Target, the transcriptional activator LysR from Pseudomonadota: MKLRHLEIFYAVMTCGSLSRAAEALNISQPAASKALKSAEMRLGFTLFQRVRGKLLPTSEAITLFEKAQSIYQDLDNLRLLADNLARDPRAKITLGWSAKPGG

Starting binder, an antibody Fv: VH: EVQLVQSGAEVKKPGESLKISCKGSGYSFFGFEIGWVRQMPGKGLEWMGMILPFISKSYYSEKFKVQVTISADKSISTAYLQWSSLKASDTAMYYCARPGGGYGTYAGYWGQGTLVTVSS VL: DIVMTQTPLSLSVTPGQPASISCRSSQSLLNSDGNTYLHWYLQKPGQSPQLLIYEVSNRASGVPDRFSGSGSGTDFTLKISRVEAEDVGVYYCMQTLTLPSTFGQGTKVEIK

Predicted complex (target, then binder):
């Protein structure tokens, strides 16, 4: 599954509607729907199903959404760790007199 | 239990900056949009905009697009509404809200509100 | 932007009598996914708004069955079959089909 497809899927789940998510991402609703269908084909299971004419997430989608939350949290934690390593106090002391941050 | 707890009331002068907060608890903060709603004294509800915390992407109503900044700090599960220069017309109650417990709901959970008073 | 128009803007009701609030949107709220993105909120005096009805007719958790929603397309109705003292406040319809989301002007419900 492409990263862009995961982003679109996650936005739909967080917004609670395909049309709202598409607008928030500045893409058309047909483009968002096509991306979700492409994601389903690559995954081998459906993410959304019709129940009494309404489009609702599947149990697989709910599971994927919950796992994706954990992954995004771990990615943010990794970015924070990398930022802290770049700000090593010994590195700052060495650079504090002779170099200025690029901005 | 899902809760949205907002920062306390603010009394400000025109031209000052302000950043108010909405802290989410009892759920995965990345999992839901956070919207902001204004209610001017004696007036109705106005949707201002929202943020998708997982990608840090904000959308604004055109009325508010240059008036405020919506942001989030995911490490502390907190969304923000920020003004760089307050006006007396910004005097209002401000609510944060997120979707309810199921797909297709909207603004099912609300913060308690933050009263912002801007007076000369 | 989708304009939401509520009528009436104010309503005085004898306790135990029905109340009906109309909401009209400037365009259809029915999406191609088969869902209709129209919701109702109550703001009791001094409180935050609370969700009553989502997607036209679904009662939110804990909402009494005297509240019902109906409608389609551009015309929607909230009904209270028997108004109680605790039902006083301002009722808002809201659309979430398009960004920006928009509210109706509100309908103030009072007991006379």
């Amino acid at each position: 599954m492409k990263l862009r497809h995961l982003e679109i899927f996650y936005a739909v789940m967080t917004c609670g509607s395909l049309s709202r998510a598409a607008e928030a991402l500045n893409i058309s609703q047909p483009a968002a729907s096509k991306a979700l269908k492409s994601a389903e084909m690559r995954l081998g299971f459906t993410l959304f199903q019709r129940v009494r004419g309404k489009l609702l997430p599947t149990s697989e989608a709910i599971t994927l959404f919950e796992k994706a939350q954990s992954i995004y949290q771990d990615l943010d934690n990794l970015r924070l760790l990398a930022d802290n390593l770049a700000r090593d106090p010994r590195a700052k002391i060495t650079l504090g007199w002779s170099a200025k941050p690029g901005g | 239990e899902v809760q949205l707890v907002q920062s306390g009331a603010e009394v400000k002068k025109p031209g000052e900056s302000l950043k108010i907060s909405c802290k989410g608890s009892g759920y995965s903060f990345f999992g839901f949009e956070i919207g902001w709603v204004r209610q001017m004294p004696g007036k109705g509800l106005e949707w201002m905009g929202m943020i998708l915390p997982f990608i840090s992407k904000s959308y604004y109503s055109e009325k508010f697009k240059v008036q405020v900044t919506i942001s989030a700090d995911k490490s502390i599960s907190t969304a923000y509404l920020q003004w760089s220069s307050l006006k007396a017309s910004d005097t209002a109650m401000y609510y944060c809200a997120r979707p309810g417990g199921g797909y297709g709901t909207y603004a099912g959970y609300w913060g308690q509100g933050t009263l912002v008073t801007v007076s000369s | 932007d989708i304009v939401m128009t509520q009528t009436p803007l104010s309503l005085s009701v004898t306790p135990g009598q029905p109340a009906s609030i109309s909401c009209r949107s400037s365009q259809s709220l029915l999406n191609s996914d088969g869902n209709t993105y129209l919701h109702w909120y109550l703001q009791k005096p001094g409180q935050s708004p609370q969700l009553l009805i989502y997607e036209v007719s679904n009662r939110a958790s804990g909402v009494p069955d005297r509240f019902s929603g109906s409608g389609s397309g551009t015309d929607f109705t909230l009904k209270i079959s028997r108004v109680e003292a605790e039902d006083v406040g301002v009722y808002y319809c809201m659309q979430t089909l398009t960004l920006p989301s928009t509210f109706g002007q509100g309908t103030k419900v009072e007991i006379k």

The site spans several LysR helices, the loop at G16 and S17, and strand residues between F48 and P57. Binder residues are marked heavy or light and numbered sequentially along each chain; unmarked residues belong to the target. All structures and outcomes here are computed predictions, untested by experiment.

Problem 1. Heavy K57, in CDR-H2, grazes target A24 and L25. Relative to the starting design, is heavy K57V a tighter or a looser binder?

Solution. Looser, by prediction, so the start remains the current lead. The variant cannot be placed reliably on the target, leaving no contacts to explain the loss.

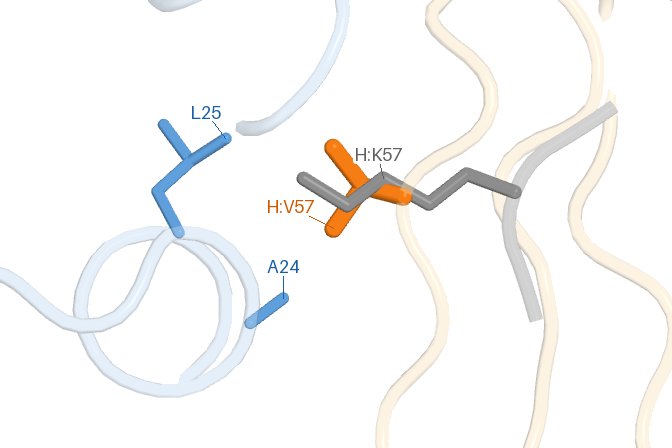
Heavy K57V near target A24 and L25, with the old side chain gray, the new one orange and target residues blue. Throughout, dashed lines are the polar contacts of just the one model drawn; only those that persist from model to model count as bonds in the text.

Problem 2. Heavy G102, in CDR-H3, has no stable contact with LysR. Does heavy G102P make a better binder than the current lead?

Solution. Yes, a far better one in the model, and the change is kept. Proline rests against target F65. Its ring probably adds hydrophobic contact while stiffening the loop, although contacts also shift elsewhere: heavy Y59 reaches E23, and heavy Y106 leaves R20.

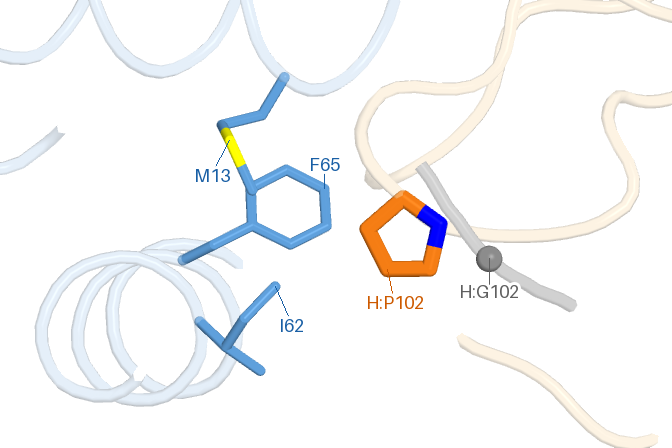
Heavy G102P with target M13, I62 and F65, the old binder overlaid on the new pose.

Problem 3. Heavy G31, in CDR-H1, hydrogen-bonds through its backbone to target Y10. How would heavy G31R alter the interaction?

Solution. It is predicted to weaken it greatly. Arginine gains a salt bridge with E66, contact with F65 and a backbone hydrogen bond to T14, but loses the bond to Y10. Fitting so long a side chain may displace neighboring contacts.

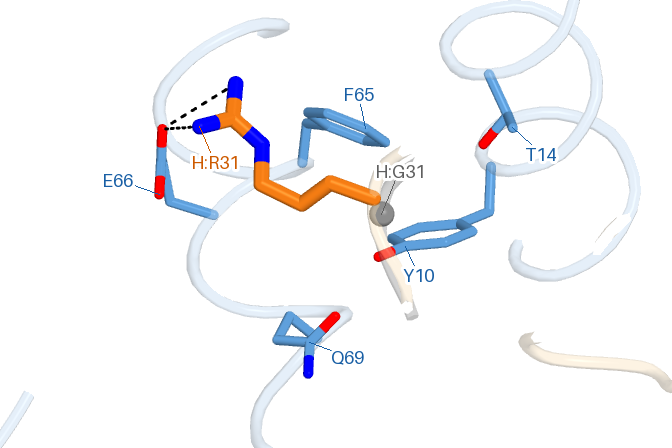
Heavy G31R with target Y10, T14, F65, E66 and Q69.

Problem 4. Heavy G104, in CDR-H3, brushes target M13 through G16. Is it true that heavy G104T would leave binding unaffected?

Solution. No, predicted binding rises sharply, and this variant becomes the current lead. Threonine only skims T14, C15 and G16, so its contacts do not explain the gain. Replacing flexible glycine with a branched residue may steady the loop.

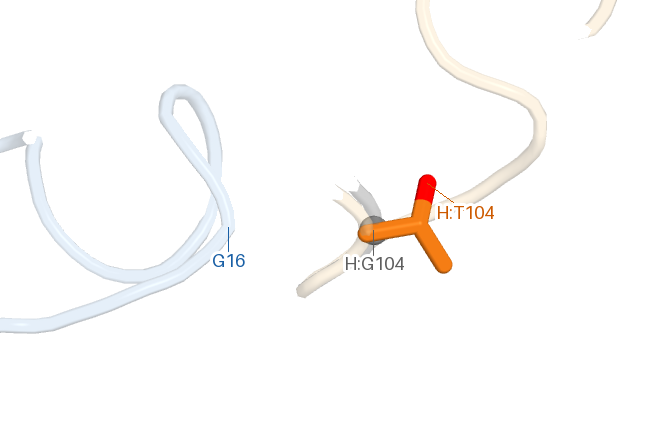
Heavy G104T beside target G16.

Problem 5. Heavy Y103, in CDR-H3, nestles among target V12, M13, G16, F48, L56 and P57, and hydrogen-bonds to the backbones of M13 and L55. If the current lead acquires heavy Y103M, which way does binding move?

Solution. Downward, the model predicts. Methionine keeps much of the packing and the backbone bond with M13, but loses G16, L56 and the hydrogen bond to L55. The pocket seems to suit a broad ring tipped with a hydroxyl.

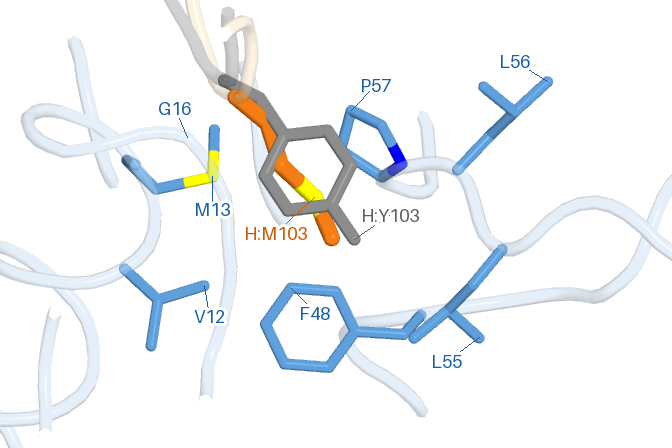
Heavy Y103M among target V12, M13, G16, F48, L55, L56 and P57.

Problem 6. Light T96, in CDR-L3, just reaches target R20. Say we introduce light T96W: gain, loss or no real change?

Solution. A predicted loss. Tryptophan lies against R20 and hydrogen-bonds to the C15 backbone, while heavy T105 loses R20 and heavy Y103 loses L56. The large ring may crowd CDR-H3.

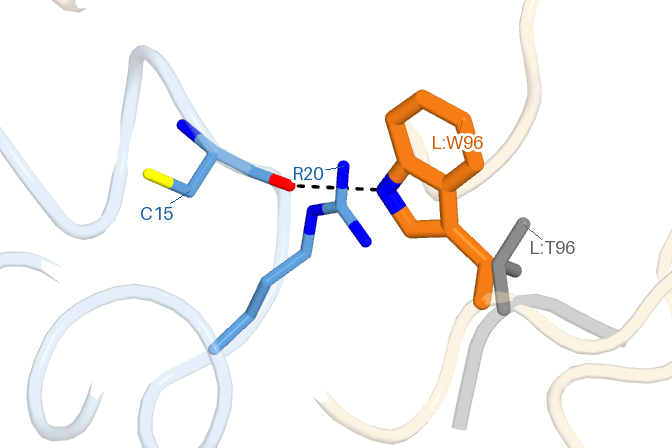
Light T96W with target C15 and R20.

Problem 7. Heavy T105, in CDR-H3, sits against target G16 and R20. Does heavy T105Y bind more tightly or more loosely than the current lead?

Solution. Far more loosely, by prediction. Tyrosine retains G16 but gives up R20, and a new salt bridge from light E55 to target K54 does not compensate. The space probably suits a compact side chain.

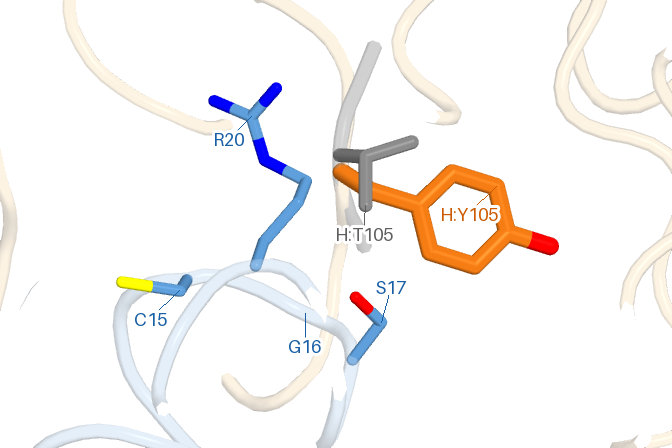
Heavy T105Y with target C15, G16, S17 and R20.

Problem 8. Heavy I55, in CDR-H2, leans on target E7. Is the heavy I55Y version a better binder than the current lead?

Solution. No, it is modelled as a poorer one. Tyrosine reaches A11 and L25, while neighboring heavy F54 loses E7 and A11. The two rings may compete for the same surface.

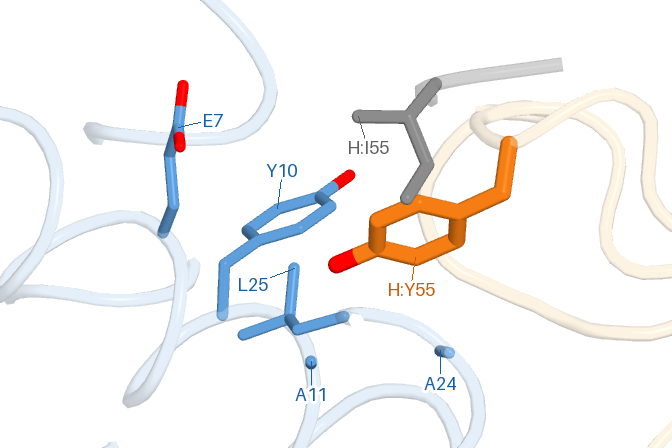
Heavy I55Y with target E7, Y10, A11, A24 and L25.

Problem 9. Heavy F54, in CDR-H2, covers target E7, Y10, A11 and Y72. What would heavy F54R do to the interaction?

Solution. It is expected to weaken it. Arginine keeps only the two tyrosine contacts and brings its positive charge close to target R79. Reduced packing and charge repulsion are both plausible causes.

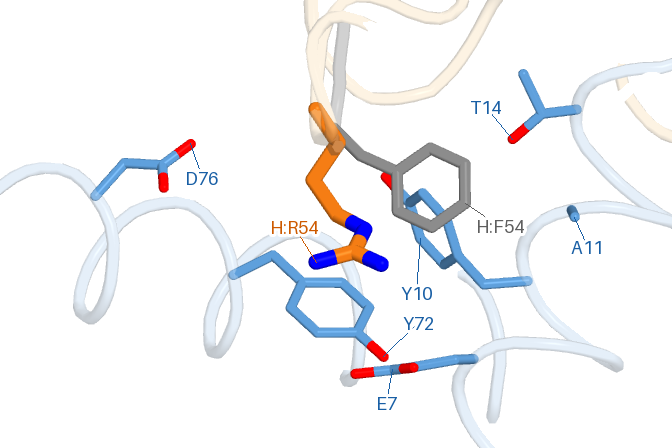
Heavy F54R with target E7, Y10, A11, T14, Y72 and D76.

Problem 10. Heavy E33, in CDR-H1, forms a salt bridge with target R20. Would heavy E33Y leave binding unaffected?

Solution. Yes, predicted binding is essentially unaffected, and the current lead stays. Tyrosine makes only glancing contact with T14, C15 and R20. A new backbone hydrogen bond from light T96 to R20 may offset the missing salt bridge.

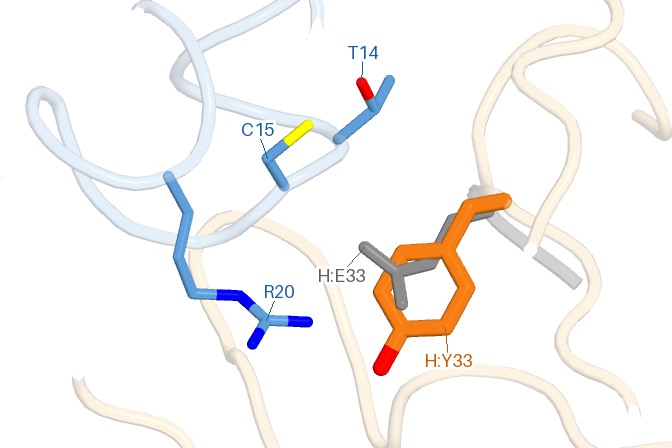
Heavy E33Y with target T14, C15 and R20.

Problem 11. Light T98, in CDR-L3, skims target R20 and E23. With light T98A, in which direction would binding move?

Solution. It stays about flat in the model, so the change is not kept. Alanine still brushes E23, suggesting that threonine's hydroxyl and methyl groups contribute little.

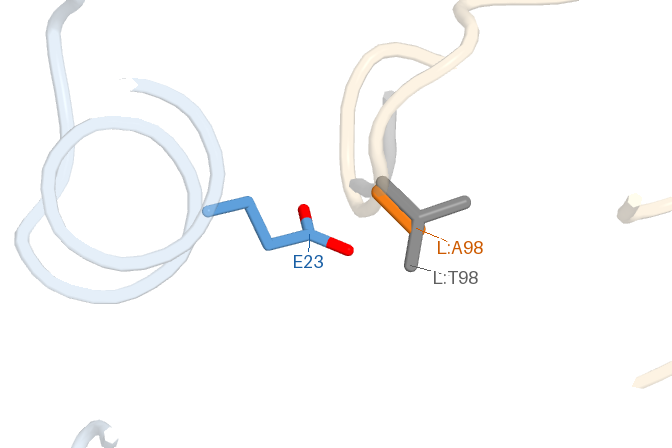
Light T98A beside target E23.

Problem 12. Light P100, in CDR-L3, makes no lasting target contact. Suppose we build in light P100I: gain, loss or no real change?

Solution. A predicted gain, and the change is carried forward. Isoleucine has no lasting contact either, so the effect is probably indirect. Heavy I55 and heavy Y59 now meet target A24, perhaps reflecting an adjustment in how the two chains sit together.

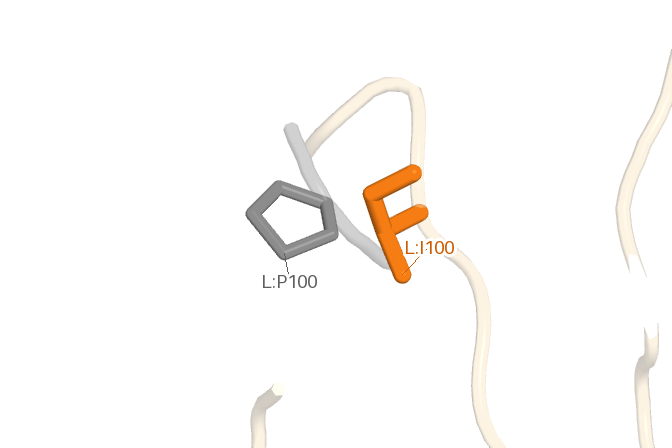
Light P100I, with no target residue near enough to draw.

Problem 13. Heavy F30, in CDR-H1, lies against target Y10, Y72 and D76. Relative to the current lead, is heavy F30W tighter or looser?

Solution. Neither; computed affinity is about the same, and phenylalanine stays. Tryptophan contacts Y72, Q73 and D76, and its backbone hydrogen-bonds to Y10. This surface apparently accepts either aromatic side chain.

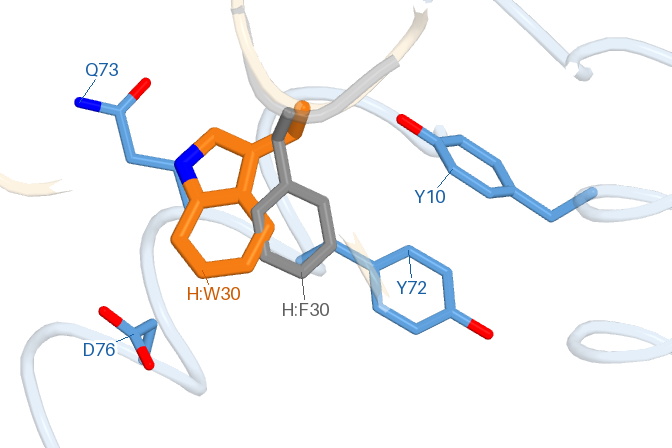
Heavy F30W with target Y10, Y72, Q73 and D76.

Problem 14. Light N31, in CDR-L1, hydrogen-bonds to target S19. Does light N31P improve on the current lead?

Solution. No, the two are predicted to be on par, and the current lead stands. Proline has no stable target contact, but light S32 bonds to Q29 and light Y37 meets S17, possibly making up the difference.

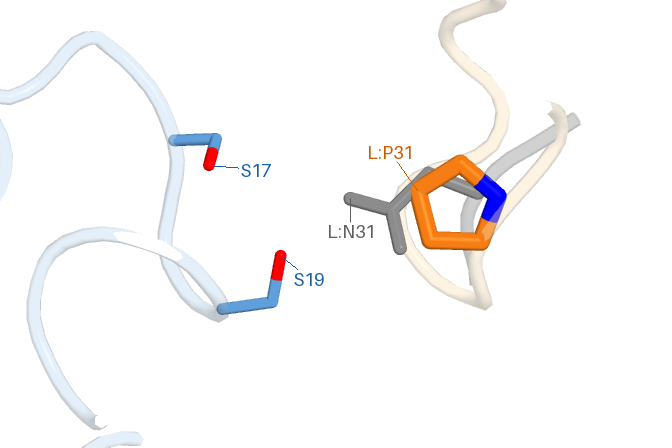
Light N31P with target S17 and S19.

Problem 15. In the current lead, light T98 makes a backbone hydrogen bond to target R20. How would light T98Q affect the interaction?

Solution. The model predicts no real effect, so threonine stays. Glutamine makes the same backbone bond. Together with the alanine trial, this suggests that the side chain matters little here.

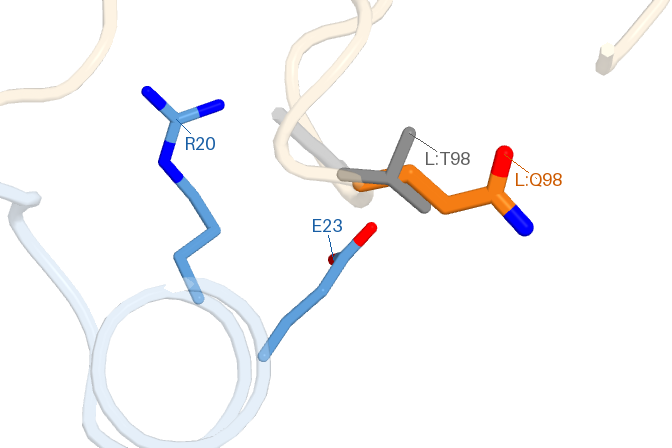
Light T98Q with target R20 and E23.

Problem 16. Light N31 still holds its hydrogen bond to target S19. Is it true that light N31D would leave binding as it is?

Solution. Yes, computed binding is essentially the same, and the change is not adopted. Aspartate, similar in shape, preserves the bond. Since proline does about as well without it, that bond appears dispensable.

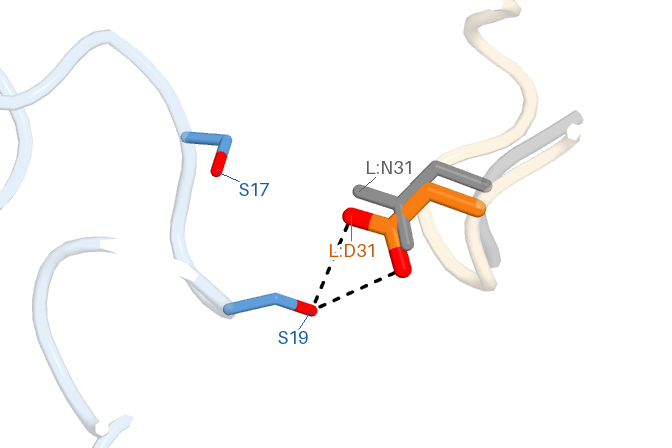
Light N31D with target S17 and S19.

Problem 17. Light S101, in CDR-L3, grazes target R20. If the current lead takes on light S101G, where does binding go?

Solution. Nowhere much, by prediction, and serine stays. Glycine makes no consistent target contact, but there is probably little to lose here.

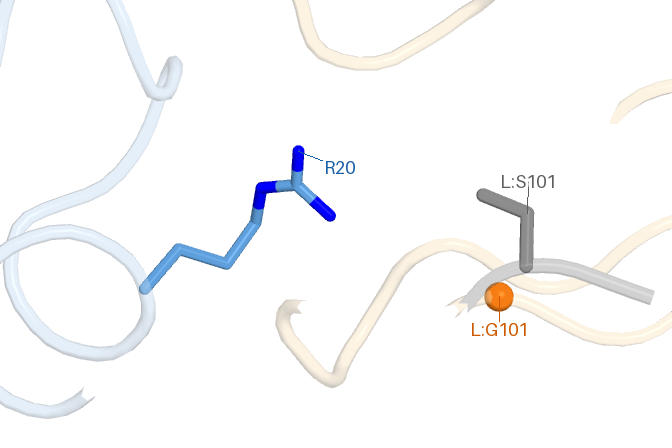
Light S101G beside target R20.

The best design overall carries heavy G102P + heavy G104T + light P100I and is predicted to bind far better than the start, with a confidently modelled interface.

Final sequence: VH: EVQLVQSGAEVKKPGESLKISCKGSGYSFFGFEIGWVRQMPGKGLEWMGMILPFISKSYYSEKFKVQVTISADKSISTAYLQWSSLKASDTAMYYCARPGGPYTTYAGYWGQGTLVTVSS VL: DIVMTQTPLSLSVTPGQPASISCRSSQSLLNSDGNTYLHWYLQKPGQSPQLLIYEVSNRASGVPDRFSGSGSGTDFTLKISRVEAEDVGVYYCMQTLTLISTFGQGTKVEIK

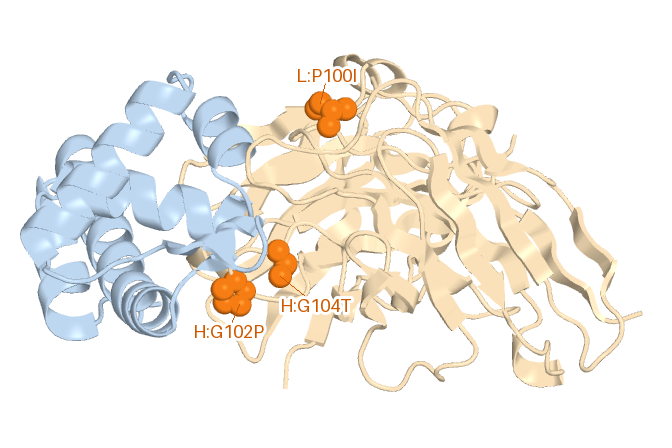
The final complex, with the target pale blue, the binder pale orange and side chains that differ from the start as orange spheres.

Against LysR, the predictions favor a compact, probably stiffened CDR-H3: proline at heavy 102 against target F65, tyrosine at heavy 103 in the pocket around V12, F48 and P57, threonine over glycine at heavy 104, and a small residue such as threonine at heavy 105 beside G16 and R20. Aromatic side chains at heavy 30 and heavy 54 cover the patch around Y10 and Y72. The models also favor keeping heavy G31, heavy I55 and heavy K57, and prefer isoleucine to proline at light 100, even without direct contact.

They disfavor bulky replacements at heavy 31, heavy 55, heavy 105 and light 96, even when new contacts form, as well as arginine at heavy 54, near target R79. Heavy 33, light 31, light 98 and light 101 tolerate the changes tried, with no predicted gain.